# Tuning a helical minibinder against an HTH asnC-type protein

The target was an HTH asnC-type domain-containing protein from Alphaproteobacteria.

Target sequence: MEIDDADRRILQVIQQKPDLTMRELGEQTGLSHTPCWRRLQRLQDAGILSEKRYLVDPEAVGFDIVVFCFVRIVEHRRERLQEFEKAVADVPEILQCYSLSGEHDYLLQVVSRSVRDYEATVKNALTELPNVRSISTSFTLKRVKASTYVPV

Starting design: DDDVGDDEGLSFLEELKRDFQRIYQILNEIYEDLKKNPDDDDDDIEILKFLEKALRELEEVLAEFDRELKSQ

This is the structural model for those sequences.
């Protein structure tokens, strides 16, 4: 699906003002109600605009630290990589996992209530995975920027 | 070099301990530098509070980790 200028205006506005009525959204994007609703539906159906979700601040609910964990893998066979990826997917404290090009094979974003909590999380997740060569942990000192806005 | 006897879980636990030791050294250097060269910035105060707590927890975890490895 290709997006045009009107679609871009909808995406720009709705990312910042998700609770606007269709009339209000139309007013801010130069569309009447029905065309605005139709475009929004198409964007959702195409997977460009996902379902609405509330965002929870991890620190506000007791996850006092965000940790980035770089992982190096011994064997790069598909079966072994899938084994690691499955184990990570089952850990709710691991919010993100990226397969990387370069010196490390994966990057994990882990939320933890404390250093001790982080240690328990990675131990429980990784101890039974023989394919993990090493990890390199980085605690965040300051959250300089955390945006969900995509510039369209 | 595949020495199977040396890699059975102890290798990962030893690697995890080494990672935490490295983190302790890094965080302690940052902590000492911030204490010697204080900026009256509110961000530095919050970072110092985090570092004091994290360093205390790392000391405890490393001490318990040594006992855990010996009991295996």
């Amino acid at each position: 699906m290709e997006i045009d200028d009107a679609d871009r205006r909808i995406l720009q506005v709705i990312q910042q003002k998700p609770d606007l009525t269709m009339r209000e959204l139309g007013e801010q994007t130069g569309l009447s109600h029905t065309p605005c609703w139709r475009r929004l539906q198409r964007l959702q159906d195409a997977g460009i605009l996902s379902e609405k979700r509330y965002l929870v601040d991890p620190e506000a609910v007791g996850f006092d630290i965000v940790v980035f964990c770089f992982v190096r893998i011994v064997e790069h066979r598909r079966e072994r990589l899938q084994e690691f990826e499955k184990a990570v997917a089952d850990v709710p404290e691991i919010l993100q996992c990226y397969s990387l090009s370069g010196e490390h094979d994966y990057l994990l974003q882990v939320v933890s209530r404390s250093v001790r909590d982080y240690e328990a999380t990675v131990k429980n997740a990784l101890t039974e995975l023989p394919n993990v060569r090493s990890i390199s942990t980085s605690f965040t000192l300051k959250r300089v920027k955390a945006s969900t806005y995509v510039p369209v | 070099d595949d020495d199977v006897g040396d890699d059975e879980g102890l290798s990962f636990l030893e690697e995890l301990k080494r990672d935490f030791q490295r983190i302790y050294q890094i965080l302690n250097e940052i902590y000492e530098d911030l204490k010697k060269n204080p900026d009256d910035d509110d961000d530095d105060i919050e970072i110092l509070k985090f570092l004091e707590k994290a360093l205390r927890e790392l000391e405890e975890v490393l001490a318990e980790f040594d006992r855990e490895l010996k009991s295996q």

The 72-residue binder laid two helices across a target helix and strand. Residues numbered above 100 are the target's; lower numbers are the binder's unless stated otherwise. On the first helix, F12, L16 and F20 covered the target helix, while D19 and R22 hydrogen-bonded to the strand. The second helix set F50 against target I65, F139 and L141, and faced R116, K123 and K142 with acidic side chains.

Every structure and binding outcome here was predicted by computer, not measured.

## 1. E15M and D44T

E15 only grazed R133 and S134, and D44 had no lasting contact with the target. The design ranked higher and became the working design. M15 lay along the strand from V132 to I135, where a flexible nonpolar chain probably buries more surface than glutamate. T44 stayed clear, making methionine the likelier contributor.

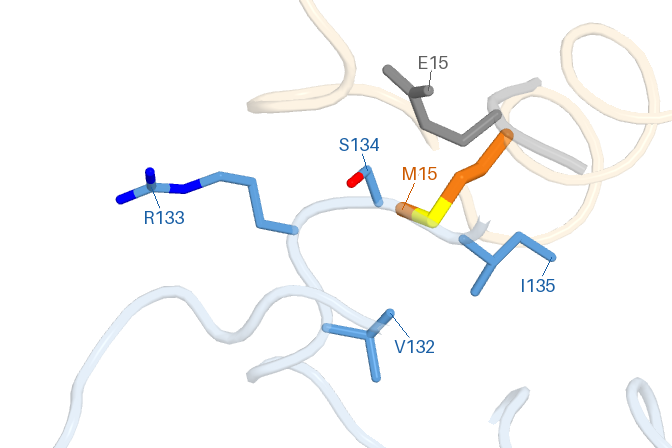
E15M beside target V132 to I135, with the old side chain gray, the new one orange and target residues blue. The close-ups each come from a single predicted structure, whose polar contacts are dashed; the text goes by what most predictions agree on, which may be fewer bonds.

## 2. D43E, V61I and F65Y

D43 formed a salt bridge with K142, V61 touched R116 and E119, and F65 rested against E119. Predicted affinity rose, and all three mutations were carried forward. E43 and I61 kept the same partners, while the hydroxyl of Y65 added a hydrogen bond to E119. That bond may have helped, though it was never tested alone.

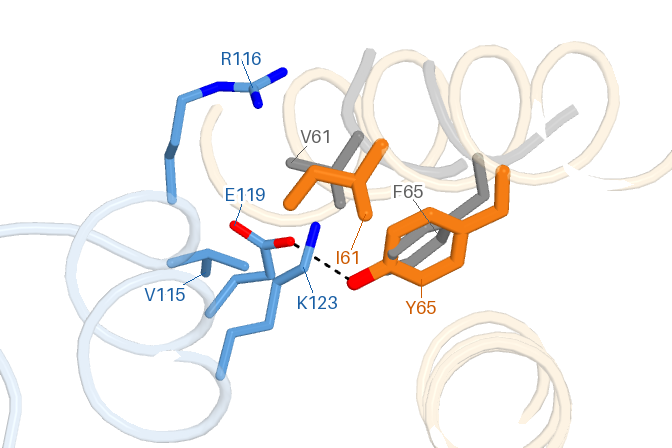
V61I and F65Y with target V115, R116, E119 and K123.

## 3. I47F and I61V

I47 just reached L141, while I61 sat against R116 and E119. This pair ranked far below the working design. F47 met L141, but I30 lost it, and the shorter V61 largely withdrew from its partners. Since valine had served at 61 earlier, crowding by the new ring is a plausible part of the explanation.

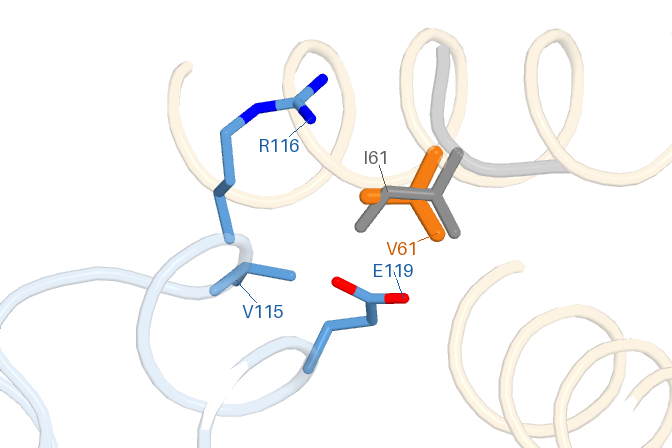
I61V with target V115, R116 and E119.

## 4. F50Y and E64D

F50 occupied the patch formed by target I65, F139 and L141, and E64 paired with R116. The result was expected to be a weaker binder. Y50 hydrogen-bonded to the T140 backbone but lost F139, while D64 kept the salt bridge. The new bond may not have repaid the loss of nonpolar contact.

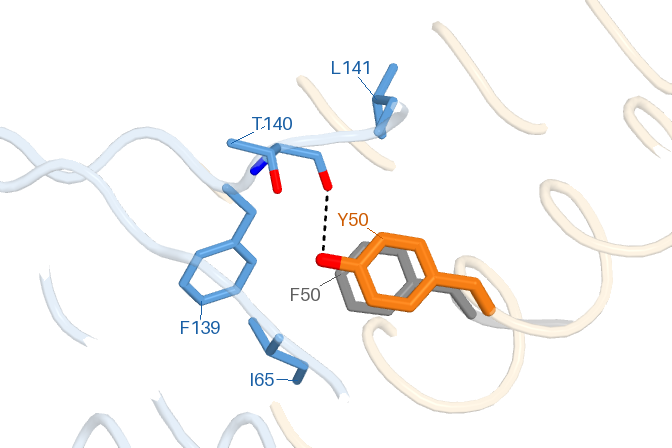
F50Y among target I65, F139, T140 and L141.

## 5. F12Y, R22M and A54Q

F12 covered V122, K123, L126 and T127. R22 hydrogen-bonded to S136 and the T137 backbone, and A54 skimmed V115. Predicted affinity fell sharply, and the binder settled in a different position. Q54 reached target I65 and V115, but Y12 retained only T127, and M22, unable to donate side-chain hydrogen bonds, left the strand. Weakening two attachment points together probably loosened the first helix.

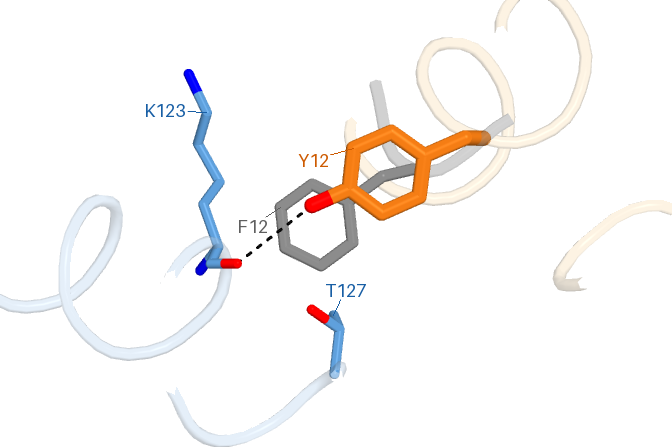
F12Y with target K123 and T127, the old binder overlaid on the new pose.

## 6. M15Y, D19Q and L27M

M15 lay against V132 and S134, and L27 against F139. D19 touched I135 through T137, hydrogen-bonding to both the backbone and side chain of T137. The design ranked much lower. M27 held F139, but Y15 and Q19 hardly engaged the strand, and R22 lost its bond to S136. The short aspartate may have had just the reach this network needed, although the tyrosine could share the blame.

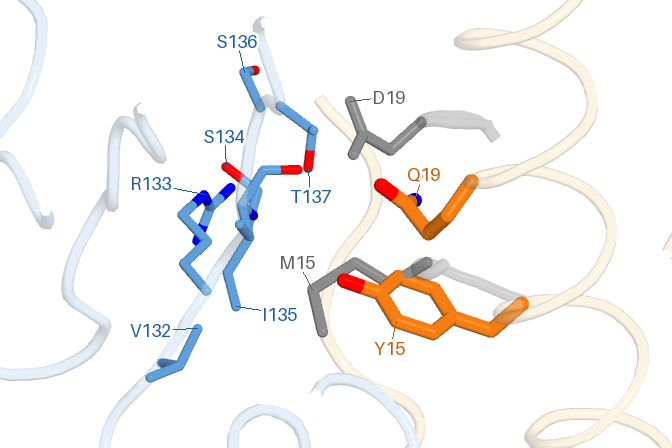
M15Y and D19Q along target V132 to T137.

## 7. A54V and K70A

A54 lightly touched V115, and K70 was off the interface. Predicted affinity was essentially unchanged, so neither mutation was kept. V54 contacted V115 and F139, while A70 touched nothing on the target. There seemed to be room for valine, but extra contact brought no evident benefit.

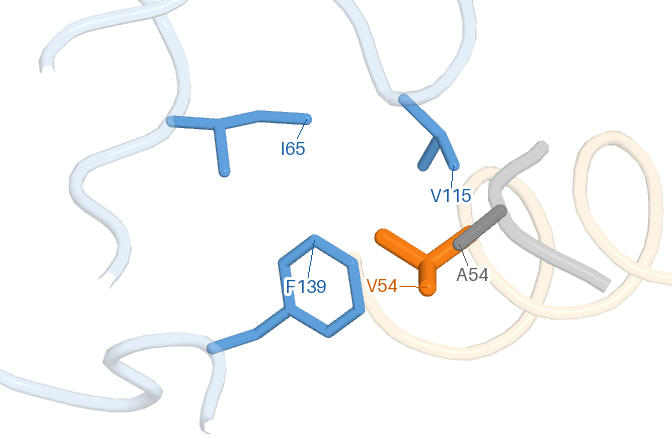
A54V with target I65, V115 and F139.

## 8. D7N, F12N and E57Q

D7, in a loop, had no stable partner, and F12 spanned its patch from V122 to T127. E57 touched V115 and hydrogen-bonded to the backbone of V115 and R116. This combination ranked lower. N7 remained free and Q57 preserved the backbone bonds, while N12 engaged only T127, bonding to its backbone. Lost nonpolar coverage is the likeliest cause, though removing the charge at 57 may also have mattered.

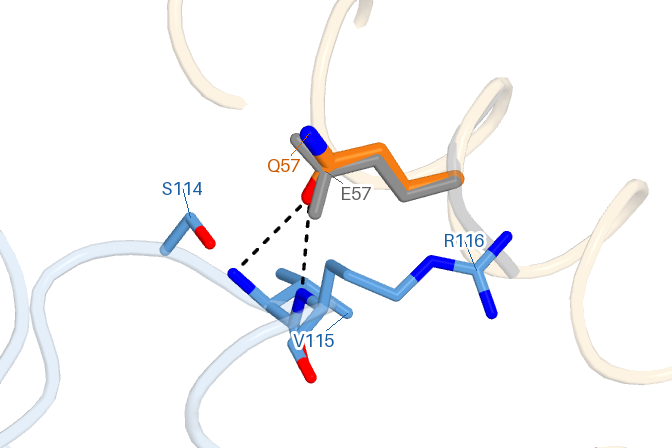
E57Q with target S114, V115 and R116.

## 9. M15H, E57Y and E60D

M15 touched V132 and S134, E57 bonded to the backbone of V115 and R116, and E60 formed a salt bridge with R116. A much weaker binder was predicted. H15 kept only S134, Y57 leaned on S114 through R116 without hydrogen bonds, and D60 lost the bridge. Exposed backbone NH groups at the start of a helix suit an acceptor like glutamate, so the ring probably left them poorly satisfied.

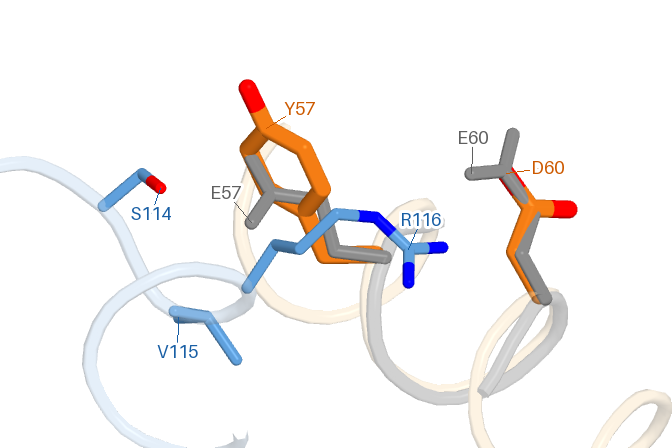
E57Y and E60D with target S114, V115 and R116.

## 10. L16I and E60A

L16 contacted K123 and I135, and E60 paired with R116. The design ranked about level with the working design, which stayed in place. I16 kept only K123, and A60 gave up the salt bridge. That bridge therefore looked dispensable, perhaps because E64 also served R116.

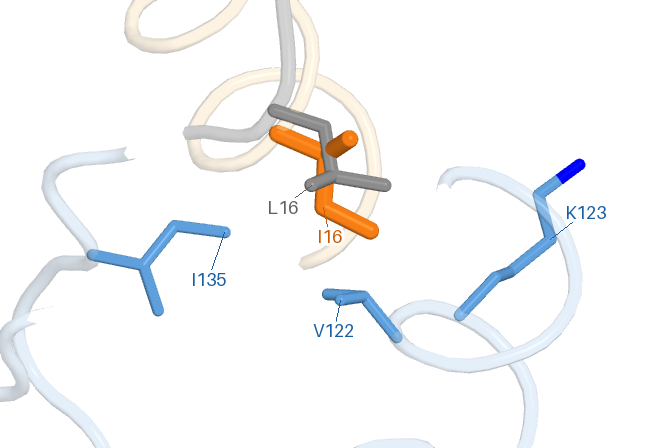
L16I with target V122, K123 and I135.

## 11. D7M and F20E

D7 made no consistent contact, whereas F20 lay against Y118 and E119. Predicted affinity was far lower. M7 found no partner, and E20 only brushed E119. Removing an aromatic contact while placing a negative charge beside the acidic E119 probably explains the drop.

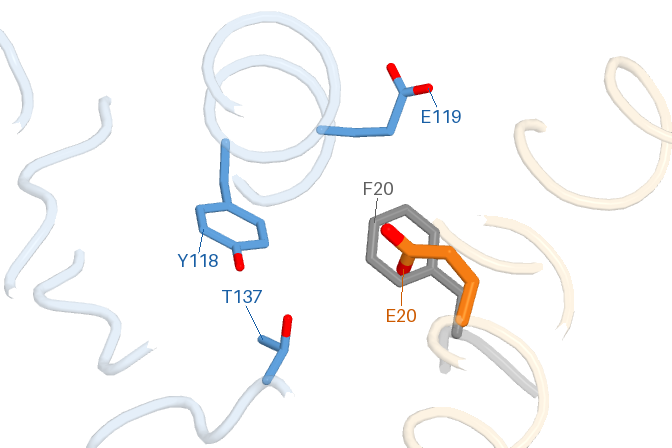
F20E with target Y118, E119 and T137.

## 12. D7S, L13I and F20Y

Neither D7 nor L13 held the target, while F20 met Y118 and E119. The ranking hardly moved, and the mutations were not retained. S7 stayed free, I13 grazed K123, and Y20 preserved both contacts. Read alongside F20E, this suggests that the ring mattered and a hydroxyl was tolerated.

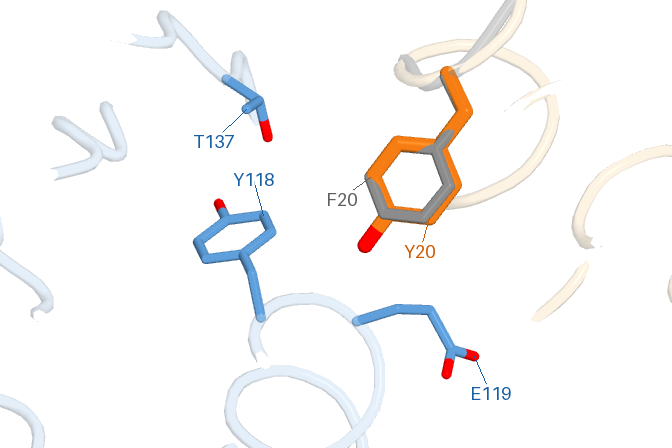
F20Y with target Y118, E119 and T137.

## 13. R22K, F50K and E60L

R22 bonded to S136 and T137, F50 sat on target I65, F139 and L141, and E60 bridged to R116. The design was expected to bind more weakly. K22 kept only the S136 bond, L60 scarcely reached R116, and K50 abandoned the nonpolar patch for a salt bridge with target E59. As with F50Y, a polar gain apparently failed to replace phenylalanine's fit, though the other mutations blur the comparison.

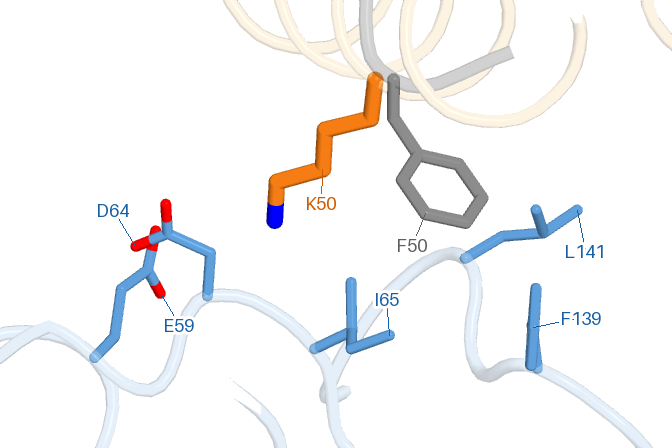
F50K with target E59, D64, I65, F139 and L141.

## 14. F12L, I30A and E57R

F12 covered V122, K123, L126 and T127, I30 touched L141, and E57 accepted the target's backbone hydrogen bonds. Together the mutations ranked far lower. L12 reached only L126, A30 lost contact, and R57 touched V115 without those bonds. Both smaller side chains buried less, and arginine was probably a poor match for backbone donors beside the positive R116.

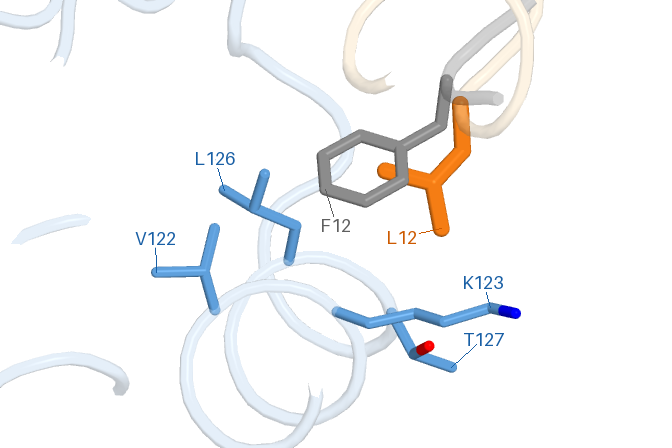
F12L with target V122, K123, L126 and T127.

## 15. F12R, L13T and E43A

F12 lay across the end of the target helix, L13 had no regular partner, and E43 paired with K142. Predicted affinity decreased, and the binder moved on the target. R12 traded its nonpolar contacts for a bond to the K123 backbone, T13 stayed clear, and A43 touched K142 without a salt bridge. Once again, reduced coverage at position 12 was a likely contributor.

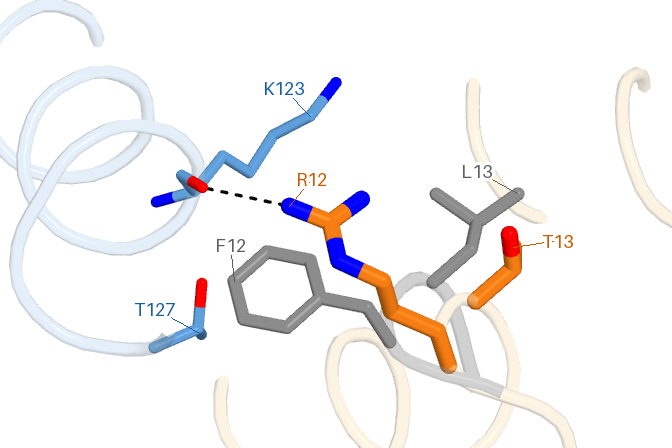
F12R and L13T with target K123 and T127, the old binder superimposed on the new pose.

## 16. I23A, P38K and R56A

I23 rested on F139, while loop residue P38 and helical R56 had no persistent target contacts. This design ranked higher and became the working design. A23 only skimmed T137 and F139, and K38 and A56 stayed off the target. Elsewhere, salt bridges appeared from D7 to R133 and from E68 to K123, but the latter had also appeared in lower-ranked designs. The contacts do not clearly explain the gain.

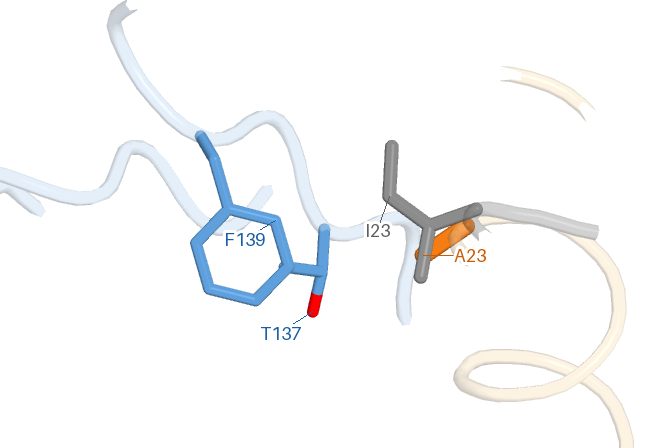
I23A with target T137 and F139.

## The final design and what the target wants

Design 16 was the best overall, carrying E15M, I23A, P38K, D43E, D44T, R56A, V61I and F65Y. It ranked far above the start, with a confidently predicted interface.

Final sequence: DDDVGDDEGLSFLEMLKRDFQRAYQILNEIYEDLKKNKDDDDETIEILKFLEKALAELEEILAEYDRELKSQ

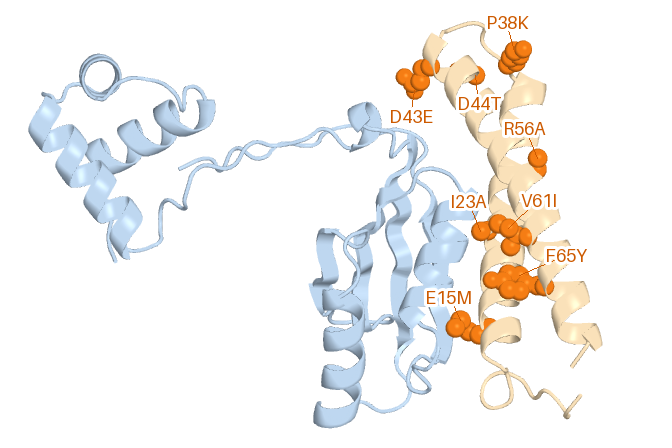
The final complex, with the target pale blue, the binder pale orange and side chains that differ from the start as orange spheres.

The predictions favor three aromatic anchors: phenylalanine at 12 over K123, L126 and T127, phenylalanine or tyrosine at 20 against Y118 and E119, and phenylalanine at 50 on target I65, F139 and L141. Along the strand, they favor methionine at 15, the D19 and R22 hydrogen bonds, and aliphatic side chains at 27 and 30. Alanine sufficed at 23.

On the second helix, they favor an acceptor at 57 for the V115 and R116 backbone, with isoleucine at 61 and tyrosine at 65 beside E119. Acids at 43, 64 and 68 complement K142, R116 and K123, while the one at 60 appeared optional.

The predictions argue against an acid at 20, rings at 15, tyrosine or arginine at 57, and trading the nonpolar coverage at 12 or 50 for a single polar bond. Because mutations came in groups, these preferences remain inferences.